Minibinder design against hypoxic response protein 1

A tyrosine in a helix near the C-terminus, the first of an adjacent pair, is the most distinctive residue of this site on archaeal hypoxic response protein 1. Around it lie leucines, alanines and an isoleucine, bordered by charged side chains. Nothing here has been tested at the bench, and both structures and outcomes are computed.

Target sequence: MKVKDFMSKKIVSLDINSKLEEVARVMGERRIGSIVITEEGKPKGIITERDMVIKVIAKGLDYRNLKAKDIMSYPLITINKERSLEEAAEVMLTKGIRRLIVMDEKGEMVGIITTSDLARSLAKEENLLLRAIAMYYEEGY

Starting minibinder, 92 residues: GRERLVAFRNRNGRLVRIRVRNGGRSLREVTERAERAFRDDDPSEEELEFLADFILELMAFAKSAKRNGIPEEAAKAFLRELLERWRAFRAQ

The predicted pose of the binder on its target:
Amino acid sequence: MKVKDFMSKKIVSLDINSKLEEVARVMGERRIGSIVITEEGKPKGIITERDMVIKVIAKGLDYRNLKAKDIMSYPLITINKERSLEEAAEVMLTKGIRRLIVMDEKGEMVGIITTSDLARSLAKEENLLLRAIAMYYEEGY
Amino acid sequence: GRERLVAFRNRNGRLVRIRVRNGGRSLREVTERAERAFRDDDPSEEELEFLADFILELMAFAKSAKRNGIPEEAAKAFLRELLERWRAFRAQ
């Protein structure tokens, strides 16, 4: 089971200088929890719904004065599309994050894999967690 | 404590307790909720989030089991029991 088999290929992105209002509007209109932030078409960061709550609303900031670059999480945390699902899960666990940007061998962004994708994979392959145990018991972990 | 501990014997025969938590919830509570959510062939986003927390909690368990010297087969046996319950829910 590889990341590329379960990732979403639909990537919604906005430019690094986009107003935060536009980021929030796109999240709502497309019913998505995260947006990739690009600079000159290249992925640089990510903004999540949680970022909106923690970095803006909870701090009492006026979102109308903010741009994507002001609150995005960077650098992006990535995984190669050919890595296993258990490796993706390990990265998510270790970094405390719920999604990874998926890259190909040429360094191009090809998708996003989320904890929801891991949950769906467990419905189809019941041994994901057993492979995770085997991974941890391998030398070098 | 409110934390849940699962007991194993390590390779030296000593009893070791592995802490299990998920945002303050016990593994049992997470497992029960995941099992209920999994009964739905098309789980909602909320149900998927609970299942995802379940996966990450069990990953944390596996990592802790290795660190505490739990034999691989004992850790696998524990997870197989949970997965069999999961499979039973999916079959209903």

The binder lays helix 2 across the site, with helix 3 alongside and a small contribution from helix 1. Each variant is made from the running best, initially the starting design, and compared with it. All changed residues belong to the binder.

Variant 1 changes glutamate 72 to asparagine and leucine 79 to isoleucine, and is far inferior by the score. In helix 3, Glu72 rests against target Tyr137, and Leu79 against target Leu129 and Ile133. The variant has no reliable modelled placement, so its new contacts are unknown.

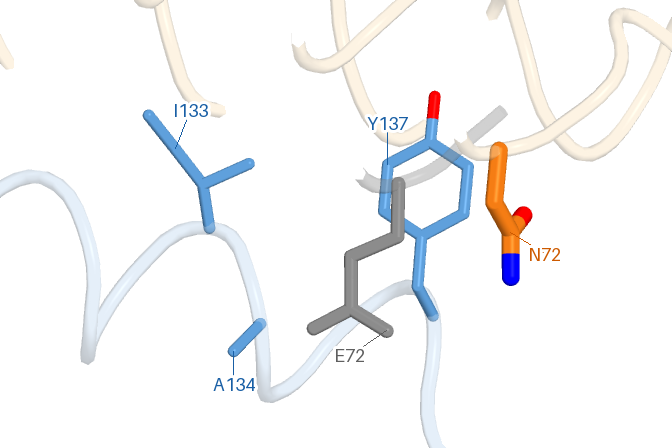
Glutamate 72 to asparagine by target Ile133, Ala134 and Tyr137, with the old side chain gray, the new orange and target residues blue. Dashes in these pictures mark polar contacts in a single prediction; only those that persist from model to model count as bonds in the text.

Variant 2, glutamate 72 to asparagine with arginine 90 to asparagine, is a much poorer predicted binder. Arg90 in helix 3 forms a salt bridge with target Glu126 and a hydrogen bond to the backbone of target Ala123. Asparagine is shorter and uncharged, but the complex is too uncertain to show which change matters.

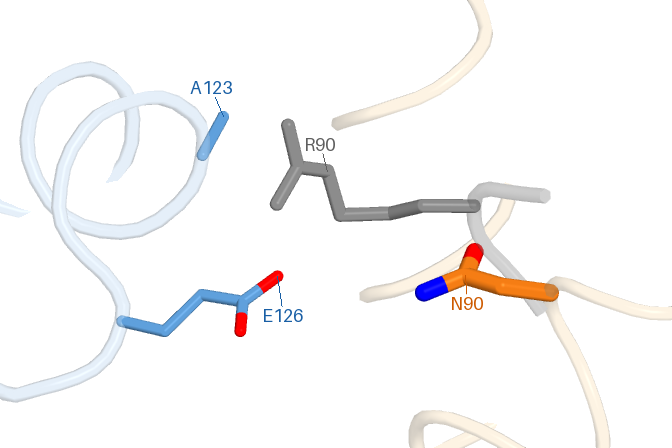
Arginine 90 to asparagine, overlaid on the earlier pose, by target Ala123 and Glu126.

In variant 3, aspartate 53 to tyrosine and leucine 79 to phenylalanine are predicted to be severely damaging. Tyrosine cannot keep the salt bridge from Asp53 in helix 2 to target Arg98, and phenylalanine may crowd target Leu129 and Ile133. No dependable structure emerges to check either idea.

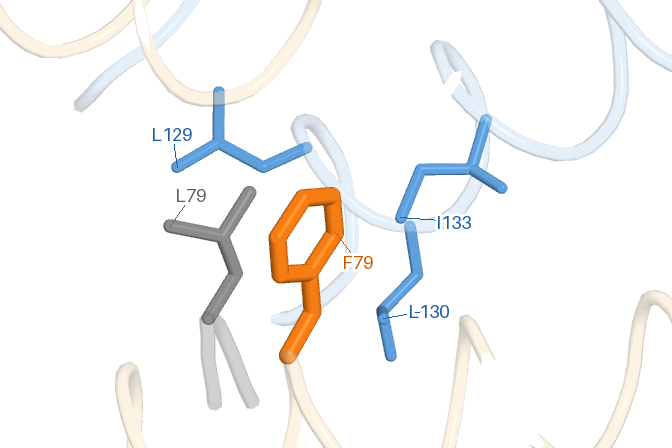
Leucine 79 to phenylalanine by target Leu129, Leu130 and Ile133.

Variant 4 changes only alanine 62 to arginine and is far inferior by the score. The methyl group of Ala62 in helix 2 fits against target Ile133 and Tyr136. The binder now finds no clear placement, probably because this snug, nonpolar spot cannot house a long, charged side chain.

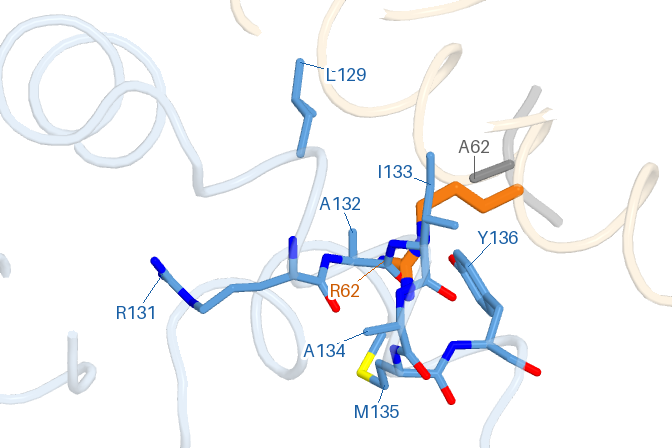
Alanine 62 to arginine, overlaid on the earlier pose, by target Ala132, Ile133 and Tyr136.

Variant 5 combines glutamate 45 to glutamine, leucine 56 to isoleucine and alanine 62 to leucine, giving a much poorer predicted binder. Along helix 2, Glu45 hydrogen-bonds to target Ser116 and Leu56 meets target Leu93. Crowding at position 62 is plausible, though the pose is unresolved and the changes cannot be separated.

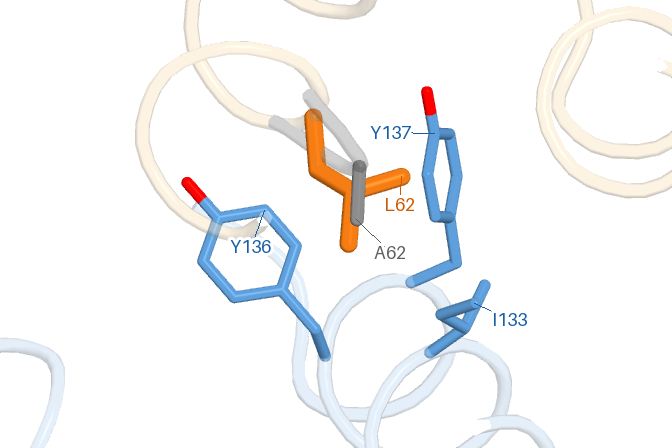
Alanine 62 to leucine by target Ile133, Tyr136 and Tyr137.

Variant 6 changes glutamate 49 to leucine, leucine 83 to methionine and arginine 90 to phenylalanine, a set predicted to be highly damaging. Originally Glu49 grazes target Arg98 and Leu83 lies against target Leu130. Removing two charges near oppositely charged target residues may contribute, but the new contacts are undetermined.

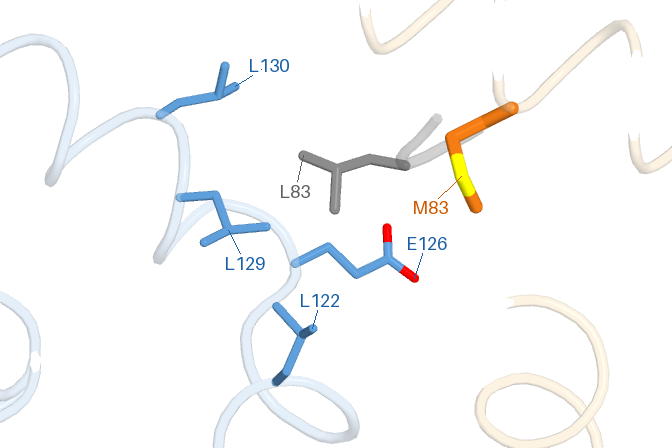
Leucine 83 to methionine, overlaid on the earlier pose, by target Leu129 and Leu130.

With methionine 59 to lysine, alanine 62 to tyrosine and lysine 66 to isoleucine, variant 7 is far inferior by the score. Met59 in helix 2 nestles among target Ala89, Glu90, Leu129, Ala132 and Tyr136, while Lys66 hydrogen-bonds to that tyrosine's backbone. Buried charge, added bulk and a lost hydrogen bond could each explain the lack of a credible pose.

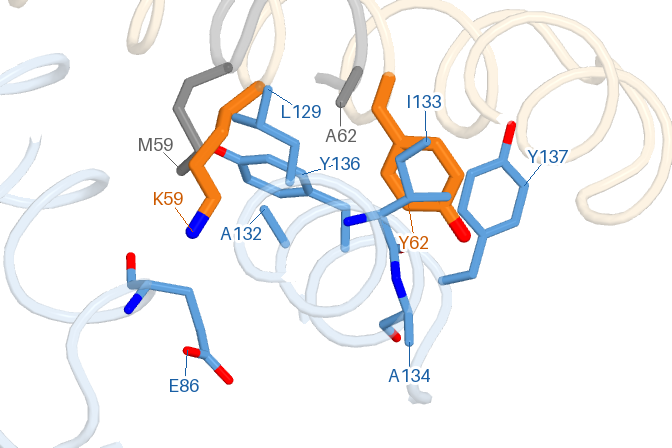
Methionine 59 to lysine and alanine 62 to tyrosine, overlaid on the earlier pose, by target Ala132, Ile133 and Tyr136.

Variant 8 changes leucine 48 to serine, lysine 63 to valine and alanine 65 to isoleucine, and is a far poorer predicted binder. In helix 2, Leu48 leans on target Ser116 and Arg120, Lys63 pairs with target Glu90, and Ala65 skims target Tyr137. The placement becomes uncertain, perhaps through lost packing and the missing salt bridge.

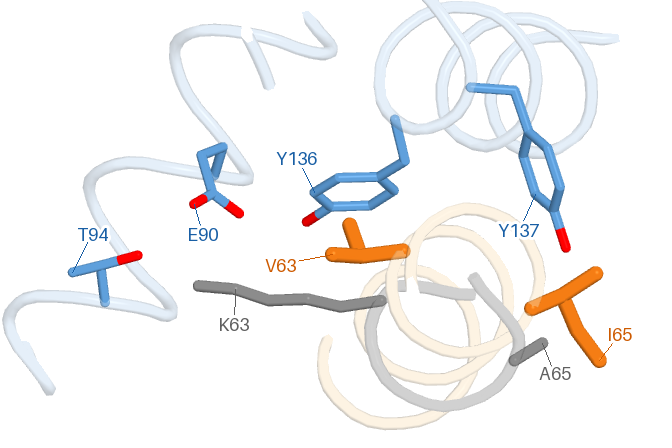
Lysine 63 to valine and alanine 65 to isoleucine, overlaid on the earlier pose, by target Glu90, Tyr136 and Tyr137.

In variant 9, leucine 51 to lysine, isoleucine 70 to threonine and arginine 90 to tryptophan are predicted to be very damaging. Leu51 lightly touches target Ala119, and loop residue Ile70 hydrogen-bonds through its backbone to target Tyr137. Lysine may suit its nonpolar surroundings badly, but without a trustworthy complex the cause stays open.

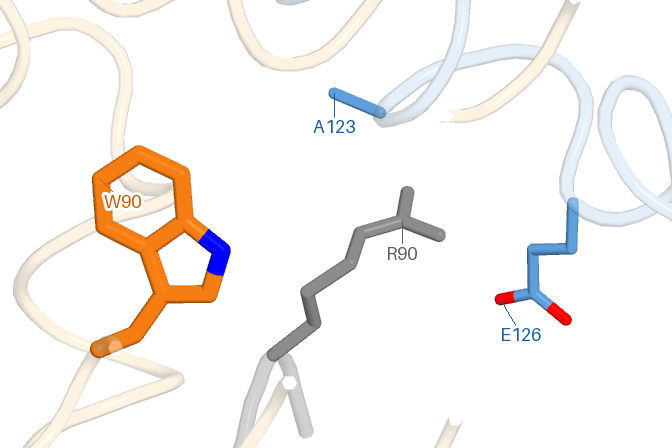
Arginine 90 to tryptophan, overlaid on the earlier pose, by target Ala123 and Glu126.

Variant 10, leucine 83 to serine, is predicted to be tolerated, with no real gain. Packing against target Leu130 gives way to a hydrogen bond with the backbone of target Glu126, while binder Arg90 loses its salt bridge. These effects may cancel, and the change is not kept.

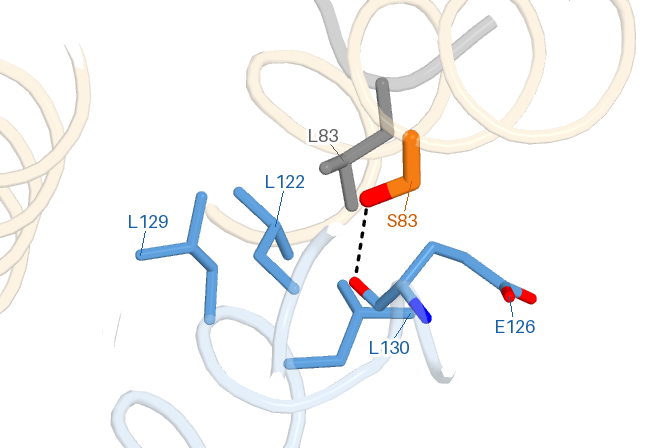
Leucine 83 to serine by target Glu126 and Leu130.

Variant 11 changes glutamate 72 to aspartate and leucine 79 to alanine, and is greatly inferior by the score. Both side chains shorten, which may withdraw helix 3 from target Leu129, Ile133 and Tyr137, although no reliable pose confirms this.

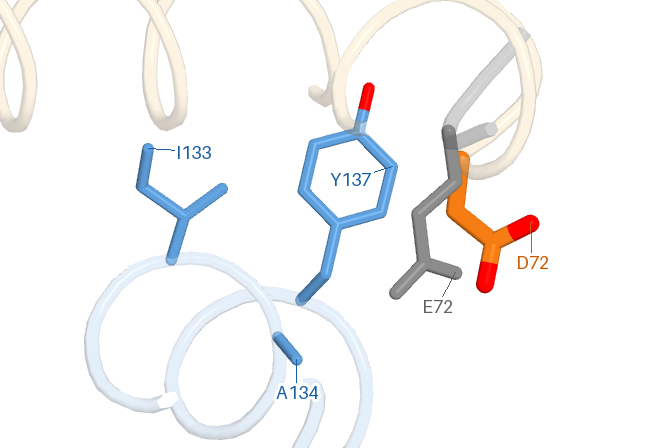
Glutamate 72 to aspartate by target Ile133, Ala134 and Tyr137.

Variant 12, phenylalanine 38 to asparagine with alanine 65 to phenylalanine, is about level by the score. Position 38 in helix 1 loses its contact with target Ala123, while Phe65 settles against target Ile133 and Tyr137. Binder Arg90 also lets go of target Ala123 and Glu126, suggesting that those contacts are replaceable. The starting design remains the running best.

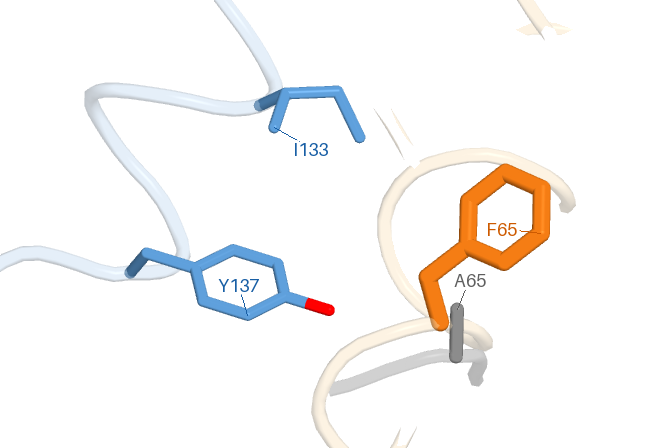
Alanine 65 to phenylalanine by target Ile133 and Tyr137.

Variant 13 changes alanine 52 to glycine and is a better predicted binder. Ala52 in helix 2 presses on target Thr115, whereas glycine only brushes it, and binder Leu56 gains contacts with target Ala89, Met92 and Thr115. Removing the methyl group may let the helix seat more closely. This becomes the running best.

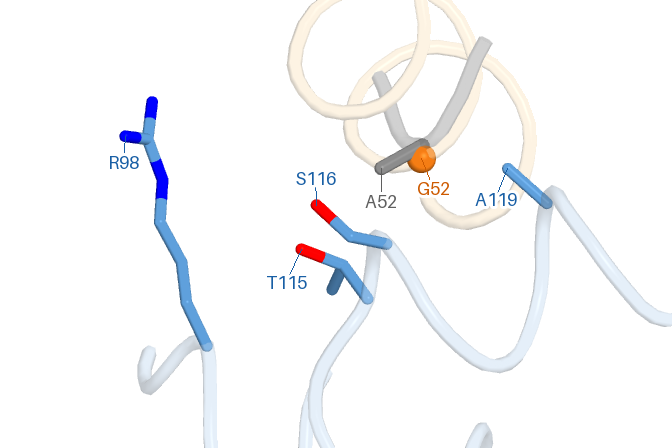
Alanine 52 to glycine by target Thr115 and Ala119.

In variant 14, methionine 59 to phenylalanine and isoleucine 70 to valine are predicted to be advantageous. Phe59 keeps target Ala89, Ala132 and Tyr136, gives up Glu90, and adds Glu86, Leu128 and Met135. Val70 retains the backbone hydrogen bond to target Tyr137. The ring plausibly fills this largely nonpolar pocket better, though neither change is tested alone. Both carry forward.

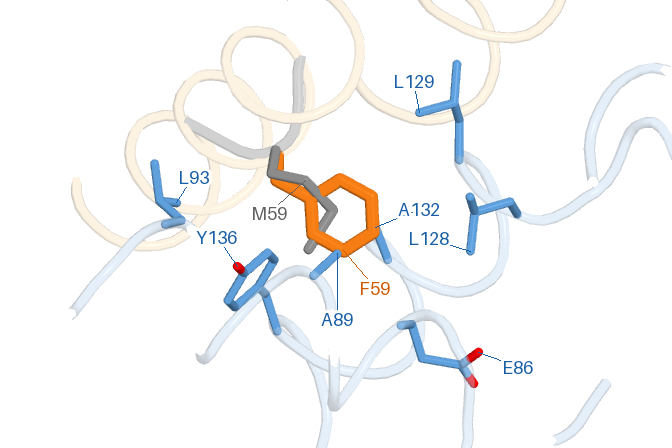
Methionine 59 to phenylalanine among target Glu86, Ala89, Leu128, Ala132 and Tyr136.

Variant 15 changes alanine 37 to leucine, lysine 63 to arginine and lysine 76 to arginine, and is a comparable predicted binder. Leu37 in helix 1 just reaches target Ala119. Arg76 in helix 3 trades contact with target Leu130 for a salt bridge to target Glu138, while Arg63 meets target Leu93 but loses the bridge to Glu90. Gain and loss may balance, and the set is not kept.

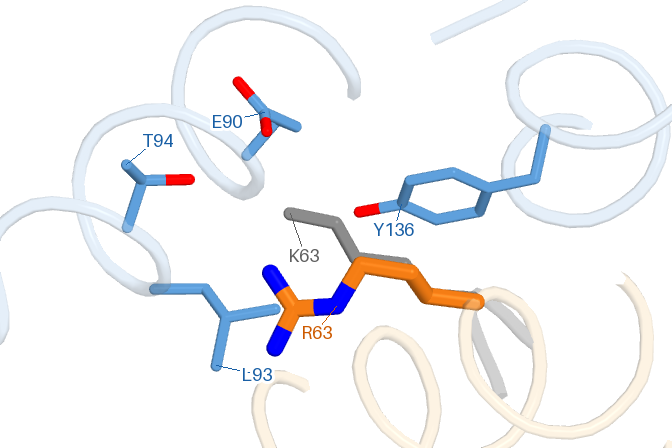
Lysine 63 to arginine by target Glu90, Leu93 and Tyr136.

Variant 16, with phenylalanine 38 to glutamate, alanine 62 to valine and lysine 63 to arginine, is inferior by the score. Glu38 gives up the ring's packing against target Leu122 and Ala123, and Arg63 again lacks the bridge to target Glu90. Val62 additionally touches target Ala132 and Tyr137, which need not mean a better fit.

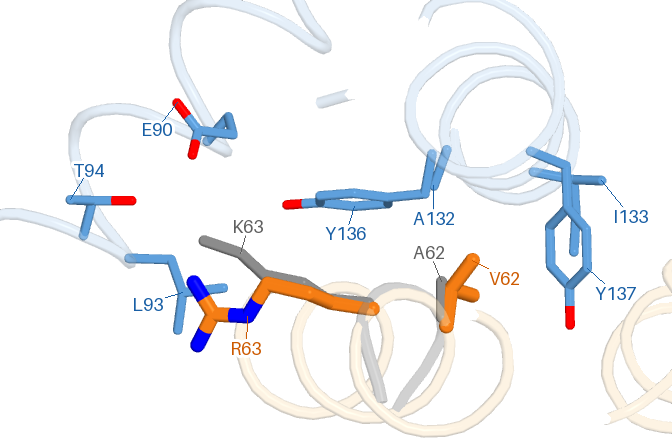
Alanine 62 to valine and lysine 63 to arginine by target Glu90, Ile133 and Tyr136.

Variant 17 changes arginine 33 to isoleucine, alanine 37 to leucine and lysine 76 to arginine, and is far superior by the score. Arg76 again bridges to target Glu138. Leu37, where alanine made no lasting contact, skims target Ala119, Arg120, Leu122 and Ala123, and binder Leu51 gains target Leu122. Unlike variant 15, this design keeps Lys63, whose salt bridge may explain the difference. Position 33 differs too, and although it has no stable target contact before or after, an indirect effect is possible. All three changes enter the running best.

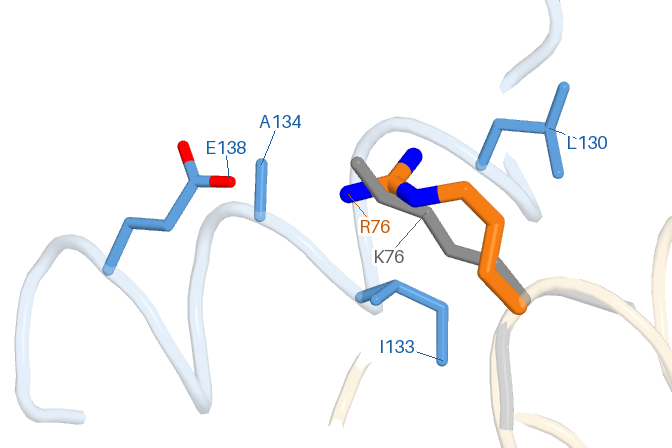
Lysine 76 to arginine by target Leu130, Ile133 and Glu138.

Variant 18, leucine 51 to glycine, is predicted to be damaging. Leu51 in helix 2 covers target Ala119 and Leu122, whereas glycine scarcely reaches Ala119. Binder Phe38, Ile55 and Trp86 also lose contacts, so despite some gains elsewhere, the leucine appears to support a wider hydrophobic cluster.

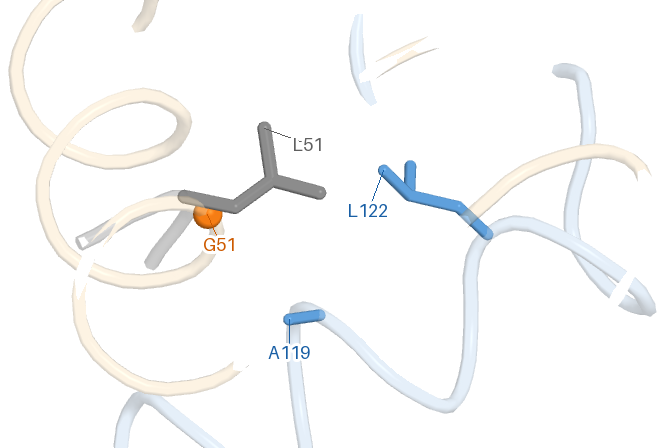
Leucine 51 to glycine by target Ala119 and Leu122.

Variant 19 changes leucine 48 to valine, phenylalanine 59 to isoleucine and leucine 83 to valine, giving a poorer predicted binder. Val48 loses target Ala119, and Val83 only grazes target Asn127 and Leu129. Ile59 picks up target Leu129 but drops Glu86, Leu128, Ala132 and Met135. These smaller, beta-branched residues probably fill the interface less well and may suit helices less.

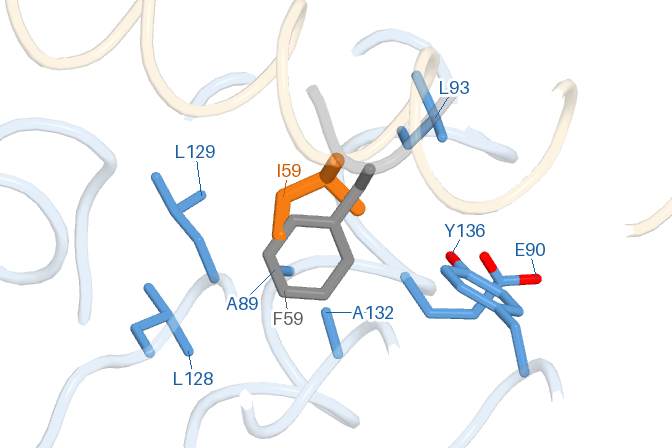
Phenylalanine 59 to isoleucine among target Ala89, Leu128, Leu129 and Tyr136.

The overall best is variant 17, a far better predicted binder than the start, with a confidently modelled interface. It carries Ile33, Leu37, Gly52, Phe59, Val70 and Arg76.

Final sequence: GRERLVAFRNRNGRLVRIRVRNGGRSLREVTEIAERLFRDDDPSEEELEFLGDFILELFAFAKSAKRNGVPEEAARAFLRELLERWRAFRAQ

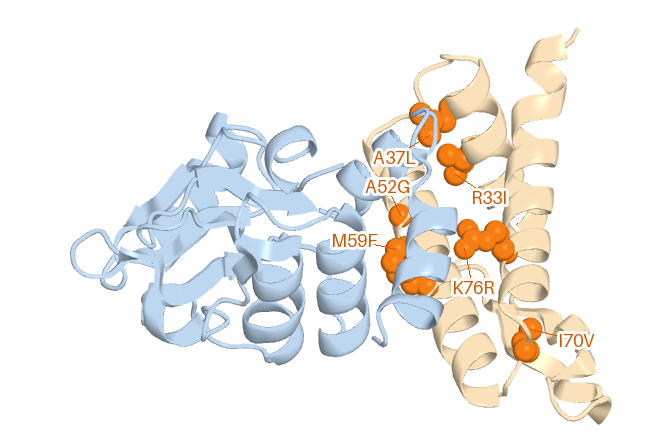
The final complex, target pale blue and binder pale orange, with side chains that differ from the start as orange spheres.

The predictions favor a closely seated helix 2 with a hydrophobic face. On the binder, that means an aromatic ring at 59 for the pocket by target Ala89, Leu128 and Tyr136, and large aliphatic residues at 48, 51, 55 and 56, supported by Leu79 in helix 3. Small residues suit the close approaches, with glycine at 52 and alanine at 62, while position 83 tolerates serine.

Around this core, the favored design pairs binder Glu45, Asp53, Lys63 and Arg76 with target Arg120, Arg98, Glu90 and Glu138, respectively, and binder Lys66 and Val70 hydrogen-bond to the target's tyrosine pair. Single changes argue against arginine at 62 and glycine at 51. Combined changes argue, less directly, against other bulky residues at 62, lysine or isoleucine at 59, and replacing binder Lys63, Glu72 or Leu79.